How can a small helical protein hold a surface where a broad, greasy tryptophan sits among charged residues of both signs? Nonpolar side chains must cover the greasy parts, while each charge needs a partner of opposite sign or a place in water. The target that poses this problem is a response regulator from Kouleothrix sp., possibly only one domain of it. The binder is a 94-residue minibinder.

Target sequence: MSMILVVEDDPMNRDMLVRRLIWEGYQVITAINGAQAVELACDQHPDLILMDVGIPVLNGWQATRQLKSHPLAGDIPIIILTAYALSEDRLASLDSGCDDYETKPINFSQLLEKMKRCLALKQSAQRRAKV

Starting binder sequence: SIELYGSFAENLLKQNGIQLDKDPGKFVDQILLALVGPEEANVVQLLLFKIRDAKKANDEEGVEEALRKIKEKAGPKATDADVEEVAKAVEAKQ

Predicted complex (target, then binder):
Amino acid sequence: MSMILVVEDDPMNRDMLVRRLIWEGYQVITAINGAQAVELACDQHPDLILMDVGIPVLNGWQATRQLKSHPLAGDIPIIILTAYALSEDRLASLDSGCDDYETKPINFSQLLEKMKRCLALKQSAQRRAKV
Amino acid sequence: SIELYGSFAENLLKQNGIQLDKDPGKFVDQILLALVGPEEANVVQLLLFKIRDAKKANDEEGVEEALRKIKEKAGPKATDADVEEVAKAVEAKQ
Repeated sequence: MSMILVVEDDPMNRDMLVRRLIWEGYQVITAINGAQAVELACDQHPDLILMDVGIPVLNGWQATRQLKSHPLAGDIPIIILTAYALSEDRLASLDSGCDDYETKPINFSQLLEKMKRCLALKQSAQRRAKV
Repeated sequence: SIELYGSFAENLLKQNGIQLDKDPGKFVDQILLALVGPEEANVVQLLLFKIRDAKKANDEEGVEEALRKIKEKAGPKATDADVEEVAKAVEAKQ
């Protein structure tokens, strides 16, 4: 039902995310760098983005800022995936405008709850805008 | 099988109020964290998905190889029954 854009350049990490999300009932599209992520978000309109920080070309924080200010994609919730939560990574995640973050190694139960919350908030905002 | 009712997995489910039928993802996550720890849990989860795919393809060698890798990571504390139960949880959700 919901379509998730997974932005991750490492093939094994991408495979782990994609397989688990499909198993949970999501549709999944993938990008391997920040520029692809911006393109796909604008062209395919995913319901949520999982954004790895360590992607090449346009890093995950830069891509998040660009998406949040984008007229076509700025309403898409973004969860950042980062190796470090307590230091400069947390501050950079807040500055990017992301909706939430998750530290590696990923706790999938925790990540999935954050995803459900972000998707529910987006759905409620869309209903209010139509009325 | 029978040892699972008084086993590590059963005690973990009781302590956390998790039922396999209601939330197989939470069941898999908690068992894997306990069997192999957070650094290996996601790798083992990927191996479990590969077992599911290998079984669908009737690739018995692929199933055996992935099981061997899981047992190497879990060491002697993981019984064959523990691994089989987690694999069944992954396979059952179609």

The structures and outcomes here are all computed, not measured: each reported effect rests on how favorably a structure prediction model scores the interface. Whether any of these designs really binds is unknown.

The target offers Trp23 with Arg19, Arg20 and Glu24 close by in sequence, a patch around Asp15 and Met16, and a stretch from Pro105 to Ser109. In the starting model, the binder meets them mainly through helices 2 and 3, with help from Val90 in helix 5 and Lys93 in the loop after it. This starting design is the first baseline. A variant replaces the baseline only when its predicted result is better.

## Position 39

Binder Glu39 sits in the loop between helices 2 and 3, where it only grazes the target's Pro105. What happens if p.Glu39Ser removes its charge and shortens it?

The substitution is predicted to be tolerated, with essentially no change, and the baseline stays as it is. Ser39 makes no steady contact with the target. The likely reason is that Glu39 contributes little to begin with, so little is lost with it.

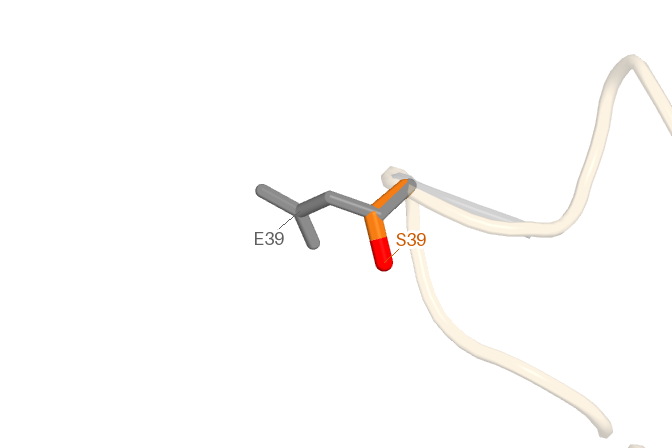
Close-up of p.Glu39Ser, with the old side chain in gray and the new one in orange; no target residue, which would be blue, is close enough to be drawn. These views use one predicted model apiece and draw its polar contacts as dashes; the discussion ignores those that don't recur across predictions.

## Positions 29 and 49

In helix 2, binder Asp29 forms a salt bridge with the target's Arg20 and hydrogen bonds to both the side chain and the backbone of Ser109. In helix 3, Phe49 lies against Arg19, Arg20 and Trp23. Can the interface accept p.Asp29Asn together with p.Phe49Leu?

Predicted affinity falls by a large margin, so the baseline is kept. The model cannot place this variant reliably, which leaves no new contacts to read. Asn29 lacks the negative charge that pairs with Arg20, and Leu49 lacks an aromatic ring; either change could plausibly hurt, but the pair does not show which matters more.

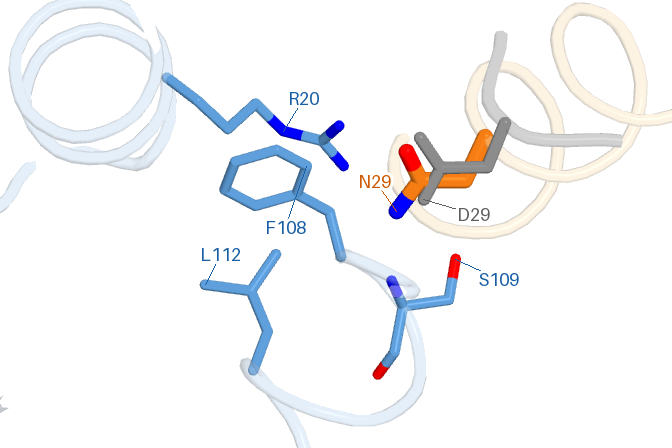
Close-up of p.Asp29Asn, laid onto the earlier design's pose, with the target's Arg20, Phe108, Ser109 and Leu112.

## Position 38

Next to Glu39 in the same loop, binder Pro38 makes only a light contact with the target's Pro105. Does p.Pro38Ser, which swaps a rigid residue for a small polar one, disturb anything?

No real change is predicted, and the baseline stands. Ser38 keeps the same slight touch on Pro105. A contact this light probably has little to lose.

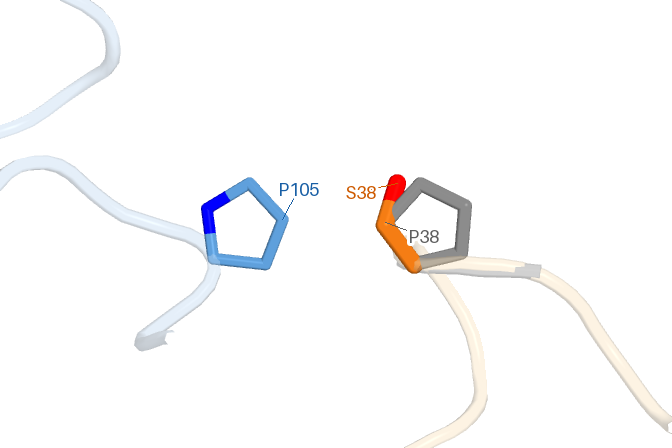
Close-up of p.Pro38Ser, with the target's Pro105.

## Position 93

Binder Lys93, near the end of the chain, does two jobs: it lies against the target's Trp23 and forms a salt bridge with Glu24. Would p.Lys93Leu, greasy but uncharged, serve as well beside the tryptophan?

The substitution is predicted to be severely damaging, and the baseline is unchanged. No dependable pose emerges, so Leu93 cannot be assigned any contacts. The probable cause is the lost positive charge, since leucine cannot pair with Glu24.

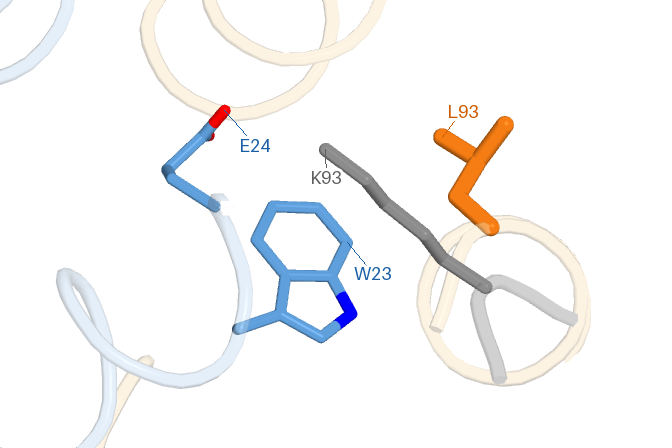
Close-up of p.Lys93Leu, laid onto the earlier design's pose, with the target's Trp23 and Glu24.

## Positions 26 and 46

Binder Lys26, in helix 2, just reaches the target's Ser109. Leu46, in helix 3, rests against Asp15. What follows from p.Lys26Asn combined with p.Leu46Phe, which removes a charge at one site and adds bulk at the other?

A large predicted loss follows, and the baseline carries on. The variant's placement is too uncertain for its contacts to be described. The larger ring at position 46 may fit poorly, but the loss of charge at position 26 could also contribute, and this pair cannot separate them.

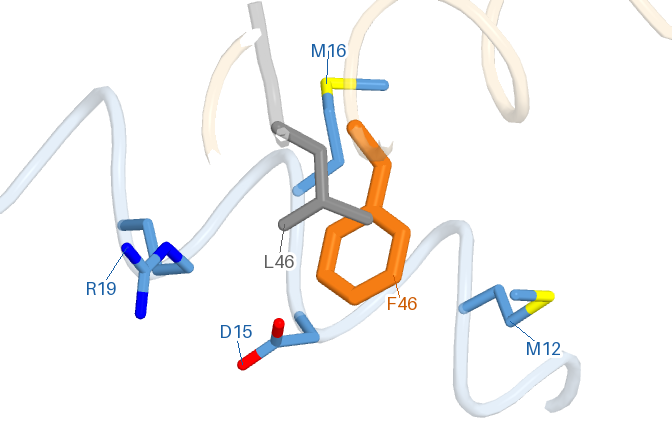
Close-up of p.Leu46Phe, with the target's Met12, Asp15, Met16 and Arg19.

## Positions 42 and 46

Binder Asn42, in helix 3, lies against the target's Met16 and Phe108, and its side chain hydrogen bonds to the backbone of Ile106. Leu46 again rests on Asp15. Can this face of the helix take p.Asn42Trp and p.Leu46Arg together?

The pair is predicted to weaken binding greatly, so neither substitution is kept. The model offers no pose firm enough to show what Trp42 or Arg46 would touch. Both new side chains are much larger than the old ones, and crowding is a reasonable suspicion, though the blame cannot be divided.

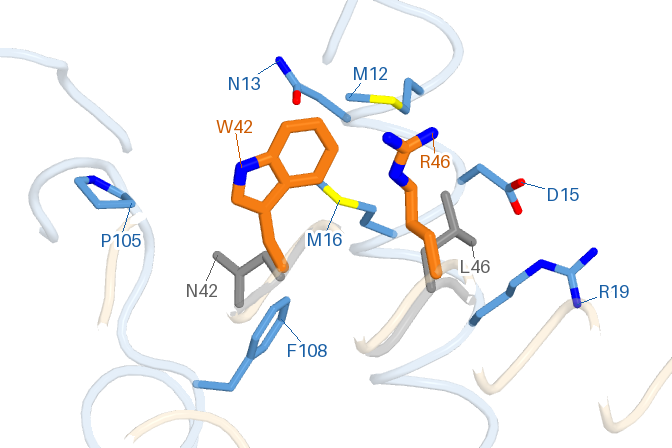
Close-up of p.Asn42Trp and p.Leu46Arg, laid onto the earlier design's pose, with the target's Met12, Asn13, Asp15, Met16, Arg19, Pro105 and Phe108.

## Position 90

Binder Val90, in helix 5, uses its backbone to hydrogen bond to the target's Trp23. What does p.Val90Ile do, given that it adds a single carbon and leaves the backbone alone?

It is predicted to boost binding, a clear gain, and Ile90 becomes part of the new baseline. The backbone hydrogen bond remains, and the side chain now packs against Trp23 as well. The added nonpolar surface beside that large ring is the likely source of the gain.

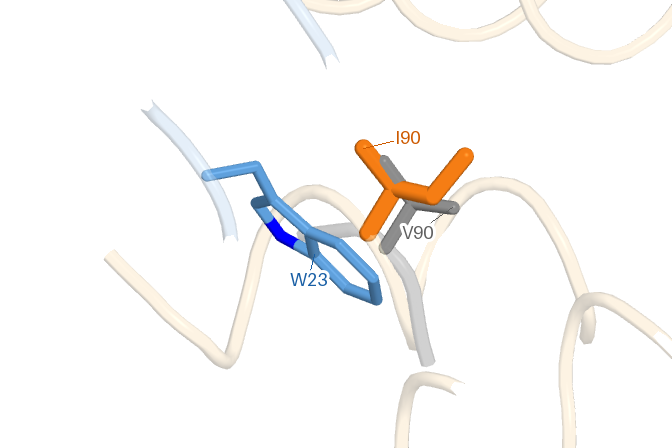
Close-up of p.Val90Ile, with the target's Trp23.

## Positions 26 and 29

With Ile90 in place, attention returns to helix 2. Binder Lys26 lightly touches the target's Ser109, while Asp29 holds Arg20 through a salt bridge and Ser109 through hydrogen bonds. Does p.Lys26Arg with p.Asp29Ser preserve enough of this?

Predicted affinity drops sharply, and the baseline with Ile90 is retained. Once more, the variant's contacts cannot be read with any confidence. Ser29 has no charge to offer Arg20, which may explain much of the loss, although the arginine at position 26 is not tested separately.

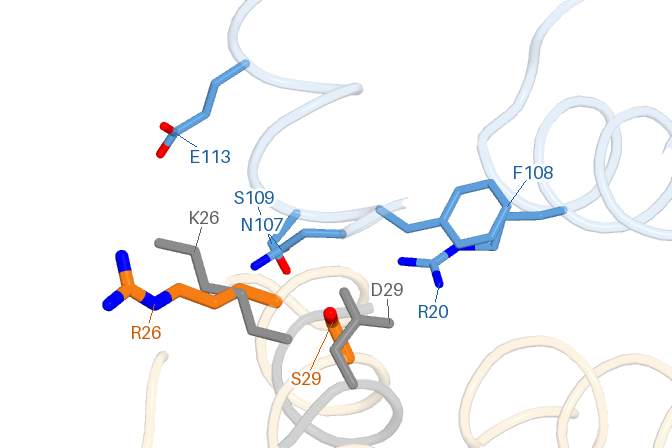
Close-up of p.Asp29Ser and p.Lys26Arg, laid onto the earlier design's pose, with the target's Arg20, Asn107, Phe108, Ser109 and Glu113.

## Positions 20 and 89

Binder Leu20 lies in the loop before helix 2 and has no steady contact with the target. Ala89, in helix 5, barely meets Trp23. Can p.Leu20Ile and p.Ala89Ile matter from such marginal places?

Together they are predicted to be advantageous, a clear gain, and both join the baseline beside Ile90. Yet their own contacts look the same as before: none for Ile20, a faint one with Trp23 for Ile89. The contacts therefore do not explain the improvement, and the credit cannot be assigned to either substitution alone.

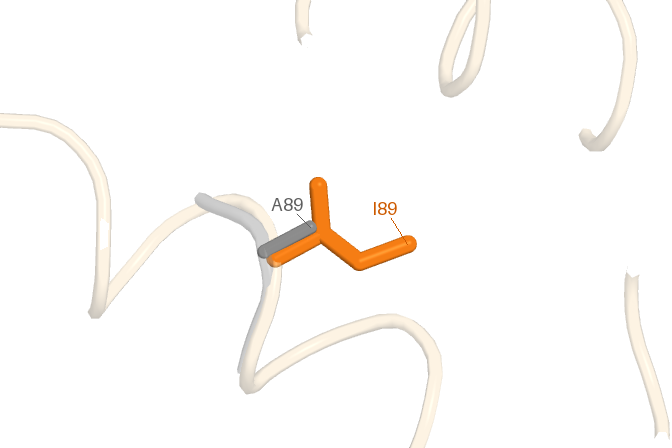
Close-up of p.Ala89Ile; no target residue is close enough to be drawn.

## Position 93 in the current baseline

Binder Lys93 still lies on the target's Trp23 and pairs with Glu24. Now that isoleucines occupy positions 20, 89 and 90, does p.Lys93Leu fare differently?

Again a large loss is predicted, and Lys93 stays in the baseline. This time the pose can be read: Leu93 only brushes Trp23, and the salt bridge is gone. Ile90 also loses both its backbone hydrogen bond to Trp23 and its packing there, while binder Arg52 no longer sits near the like-charged Arg19. Losing the charge that pairs with Glu24 probably loosens this end of the interface.

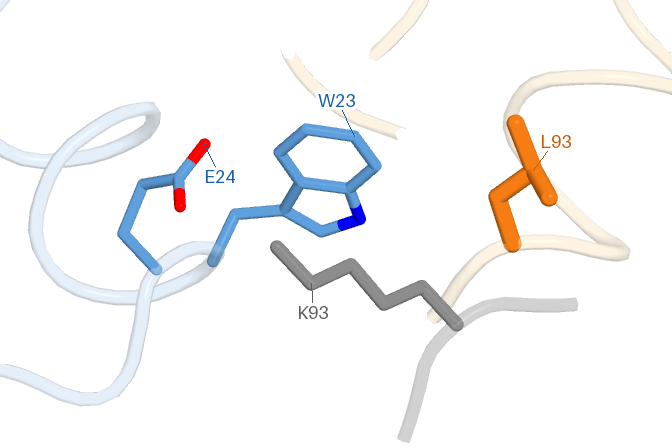
Close-up of p.Lys93Leu, with the target's Trp23 and Glu24.

## Position 46

In the current baseline, binder Leu46 packs against both Asp15 and Met16 of the target. Could p.Leu46Asn, similar in size but polar, make better use of the acidic neighbor?

The substitution is predicted to diminish binding, plainly but not drastically, and the baseline keeps Leu46. Asn46 does gain a hydrogen bond to Asp15 and still touches Met16. Elsewhere, binder Asp23 comes near the target's Glu24, a pairing of like charges. The new hydrogen bond may simply not repay the loss of a nonpolar side chain.

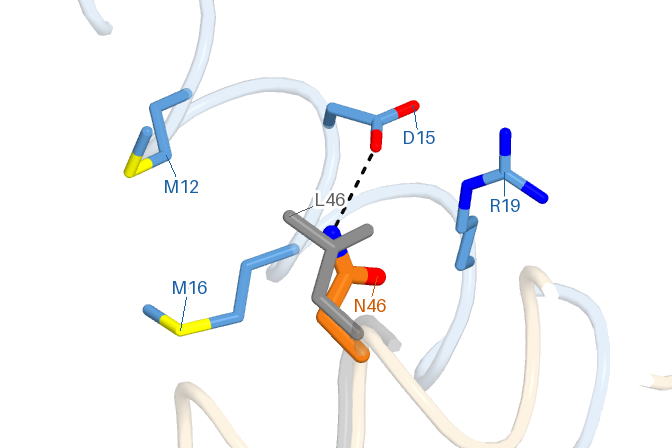
Close-up of p.Leu46Asn, with the target's Met12, Asp15, Met16 and Arg19.

## Position 39, keeping the charge

Binder Glu39 still has only a glancing contact with the target's Pro105. Is anything altered by p.Glu39Asp, which keeps the negative charge on a shorter side chain?

The model predicts no meaningful difference, so the baseline does not move. Asp39 touches Pro105 as lightly as Glu39 does. The site probably lies too far toward the margin for side-chain length to count.

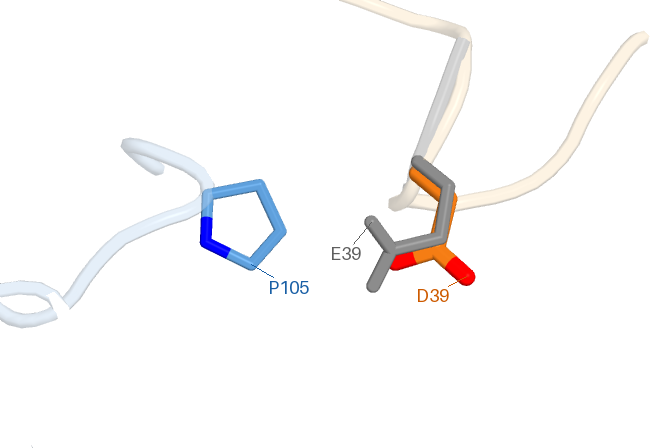
Close-up of p.Glu39Asp, with the target's Pro105.

## Positions 46 and 93

Binder Leu46 covers the target's Asp15 and Met16, and Lys93 engages Trp23 and Glu24. What becomes of the interface with p.Leu46His and p.Lys93Leu together?

Predicted binding is hit hard, and the baseline remains. No trustworthy arrangement is available for His46 or Leu93. Because p.Lys93Leu is already predicted to be very damaging by itself, it may account for most of this result; the effect of histidine stays unresolved.

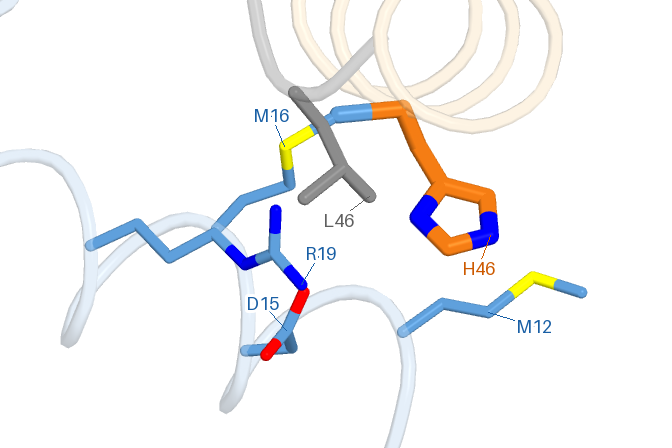
Close-up of p.Leu46His, with the target's Met12, Asp15, Met16 and Arg19.

## Positions 42 and 93

Binder Asn42 packs on the target's Met16 and Phe108 and hydrogen bonds to the backbone of Ile106, while Lys93 serves Trp23 and Glu24. Can p.Asn42Arg and p.Lys93Met stand in for them?

The pair is predicted to be highly damaging, leaving the baseline untouched. Where the new side chains would settle is unclear. Methionine cannot supply the charge that meets Glu24, a likely part of the problem, but the long arginine at position 42 may share the blame.

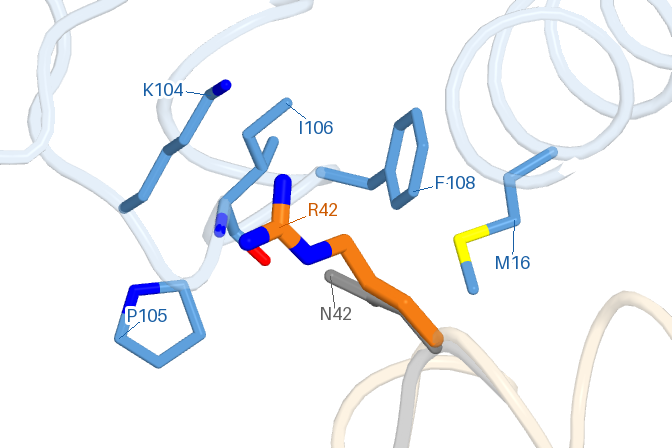
Close-up of p.Asn42Arg, laid onto the earlier design's pose, with the target's Met16, Lys104, Pro105, Ile106 and Phe108.

## Position 90, with a charge

Binder Ile90 packs on the target's Trp23 and hydrogen bonds to it through its backbone. Would p.Ile90Lys, longer and positively charged, still suit this spot?

A severe predicted loss is the answer, and Ile90 is kept. The model does not settle on a believable pose, so even the backbone bond cannot be confirmed. A charged group is probably a poor replacement for a nonpolar side chain against Trp23.

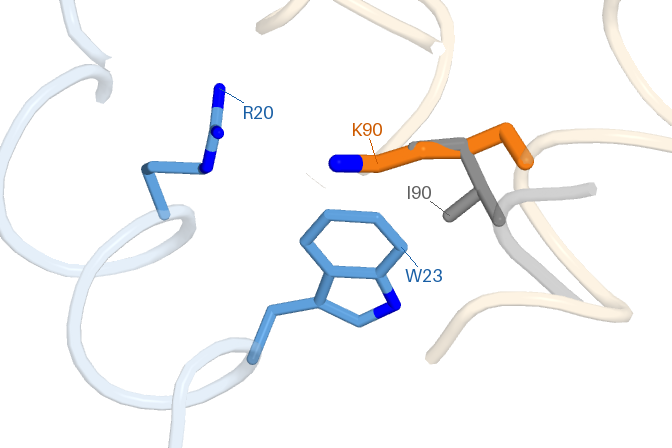
Close-up of p.Ile90Lys, laid onto the earlier design's pose, with the target's Arg20 and Trp23.

## Positions 90 and 93

Binder Ile90 and Lys93 both meet the target's Trp23, and Lys93 also pairs with Glu24. Do p.Ile90Val and p.Lys93Arg, each a conservative swap, keep the interface as good?

Predicted affinity falls, clearly though not catastrophically, so the baseline holds. Val90 retains its packing and backbone hydrogen bond, and Arg93 retains its packing and salt bridge; binder Arg52 is no longer close to Arg19. These contacts do not explain the loss. Valine's smaller nonpolar surface may contribute, but the effect of arginine is not isolated.

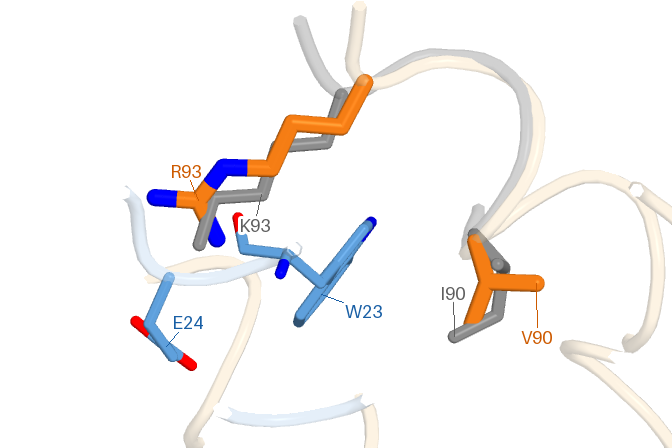
Close-up of p.Lys93Arg and p.Ile90Val, with the target's Trp23 and Glu24.

The overall best design is therefore the baseline carrying p.Val90Ile, p.Leu20Ile and p.Ala89Ile, and it is predicted to bind better than the starting design.

Final binder sequence: SIELYGSFAENLLKQNGIQIDKDPGKFVDQILLALVGPEEANVVQLLLFKIRDAKKANDEEGVEEALRKIKEKAGPKATDADVEEVAKIIEAKQ

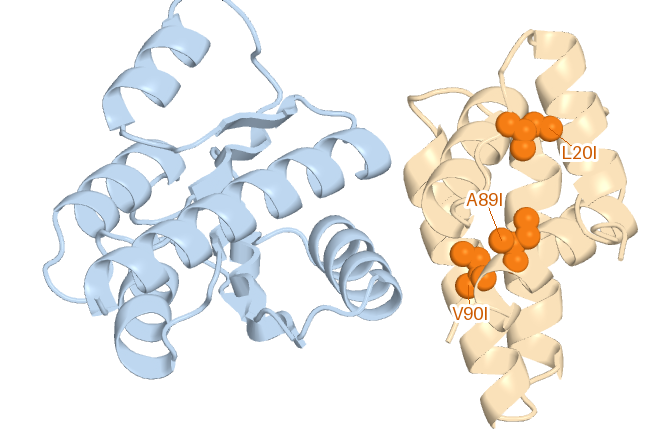
The whole final complex, with the target in pale blue, the binder in pale orange, and the side chains that differ from the start as orange spheres.

## What this target wants from a binder

Around the target's Trp23, the predictions favor a nonpolar side chain at binder position 90, with isoleucine ahead of valine and lysine strongly disfavored. They favor lysine at position 93, where it can both lie on Trp23 and pair with Glu24. Leucine there is costly even alone; methionine and arginine appear only in losing pairs, so their own effects remain open.

On helix 3, leucine is favored at position 46, facing Asp15 and Met16. Asparagine is worse by itself, while phenylalanine, arginine and histidine fail in combinations that leave their shares uncertain. Asn42 and Phe49 also look worth keeping for their contacts, but their replacements, too, are tested only in pairs.

On helix 2, an acidic residue at position 29 suits Arg20 and Ser109. Both uncharged replacements come with large predicted losses, though always beside a second substitution. Lys26 forms a salt bridge with Glu113 in the final model, yet its importance is never isolated. Gln45 and Asp53 contact the target's arginines, but no variant tests them.

Positions 38 and 39 tolerate the changes tried, so they offer freedom rather than grip. Isoleucines at 20 and 89 are favored as a pair, for reasons the contacts do not reveal. Above all, the predictions advise against removing the charge that meets Glu24 or putting one where a nonpolar side chain covers Trp23.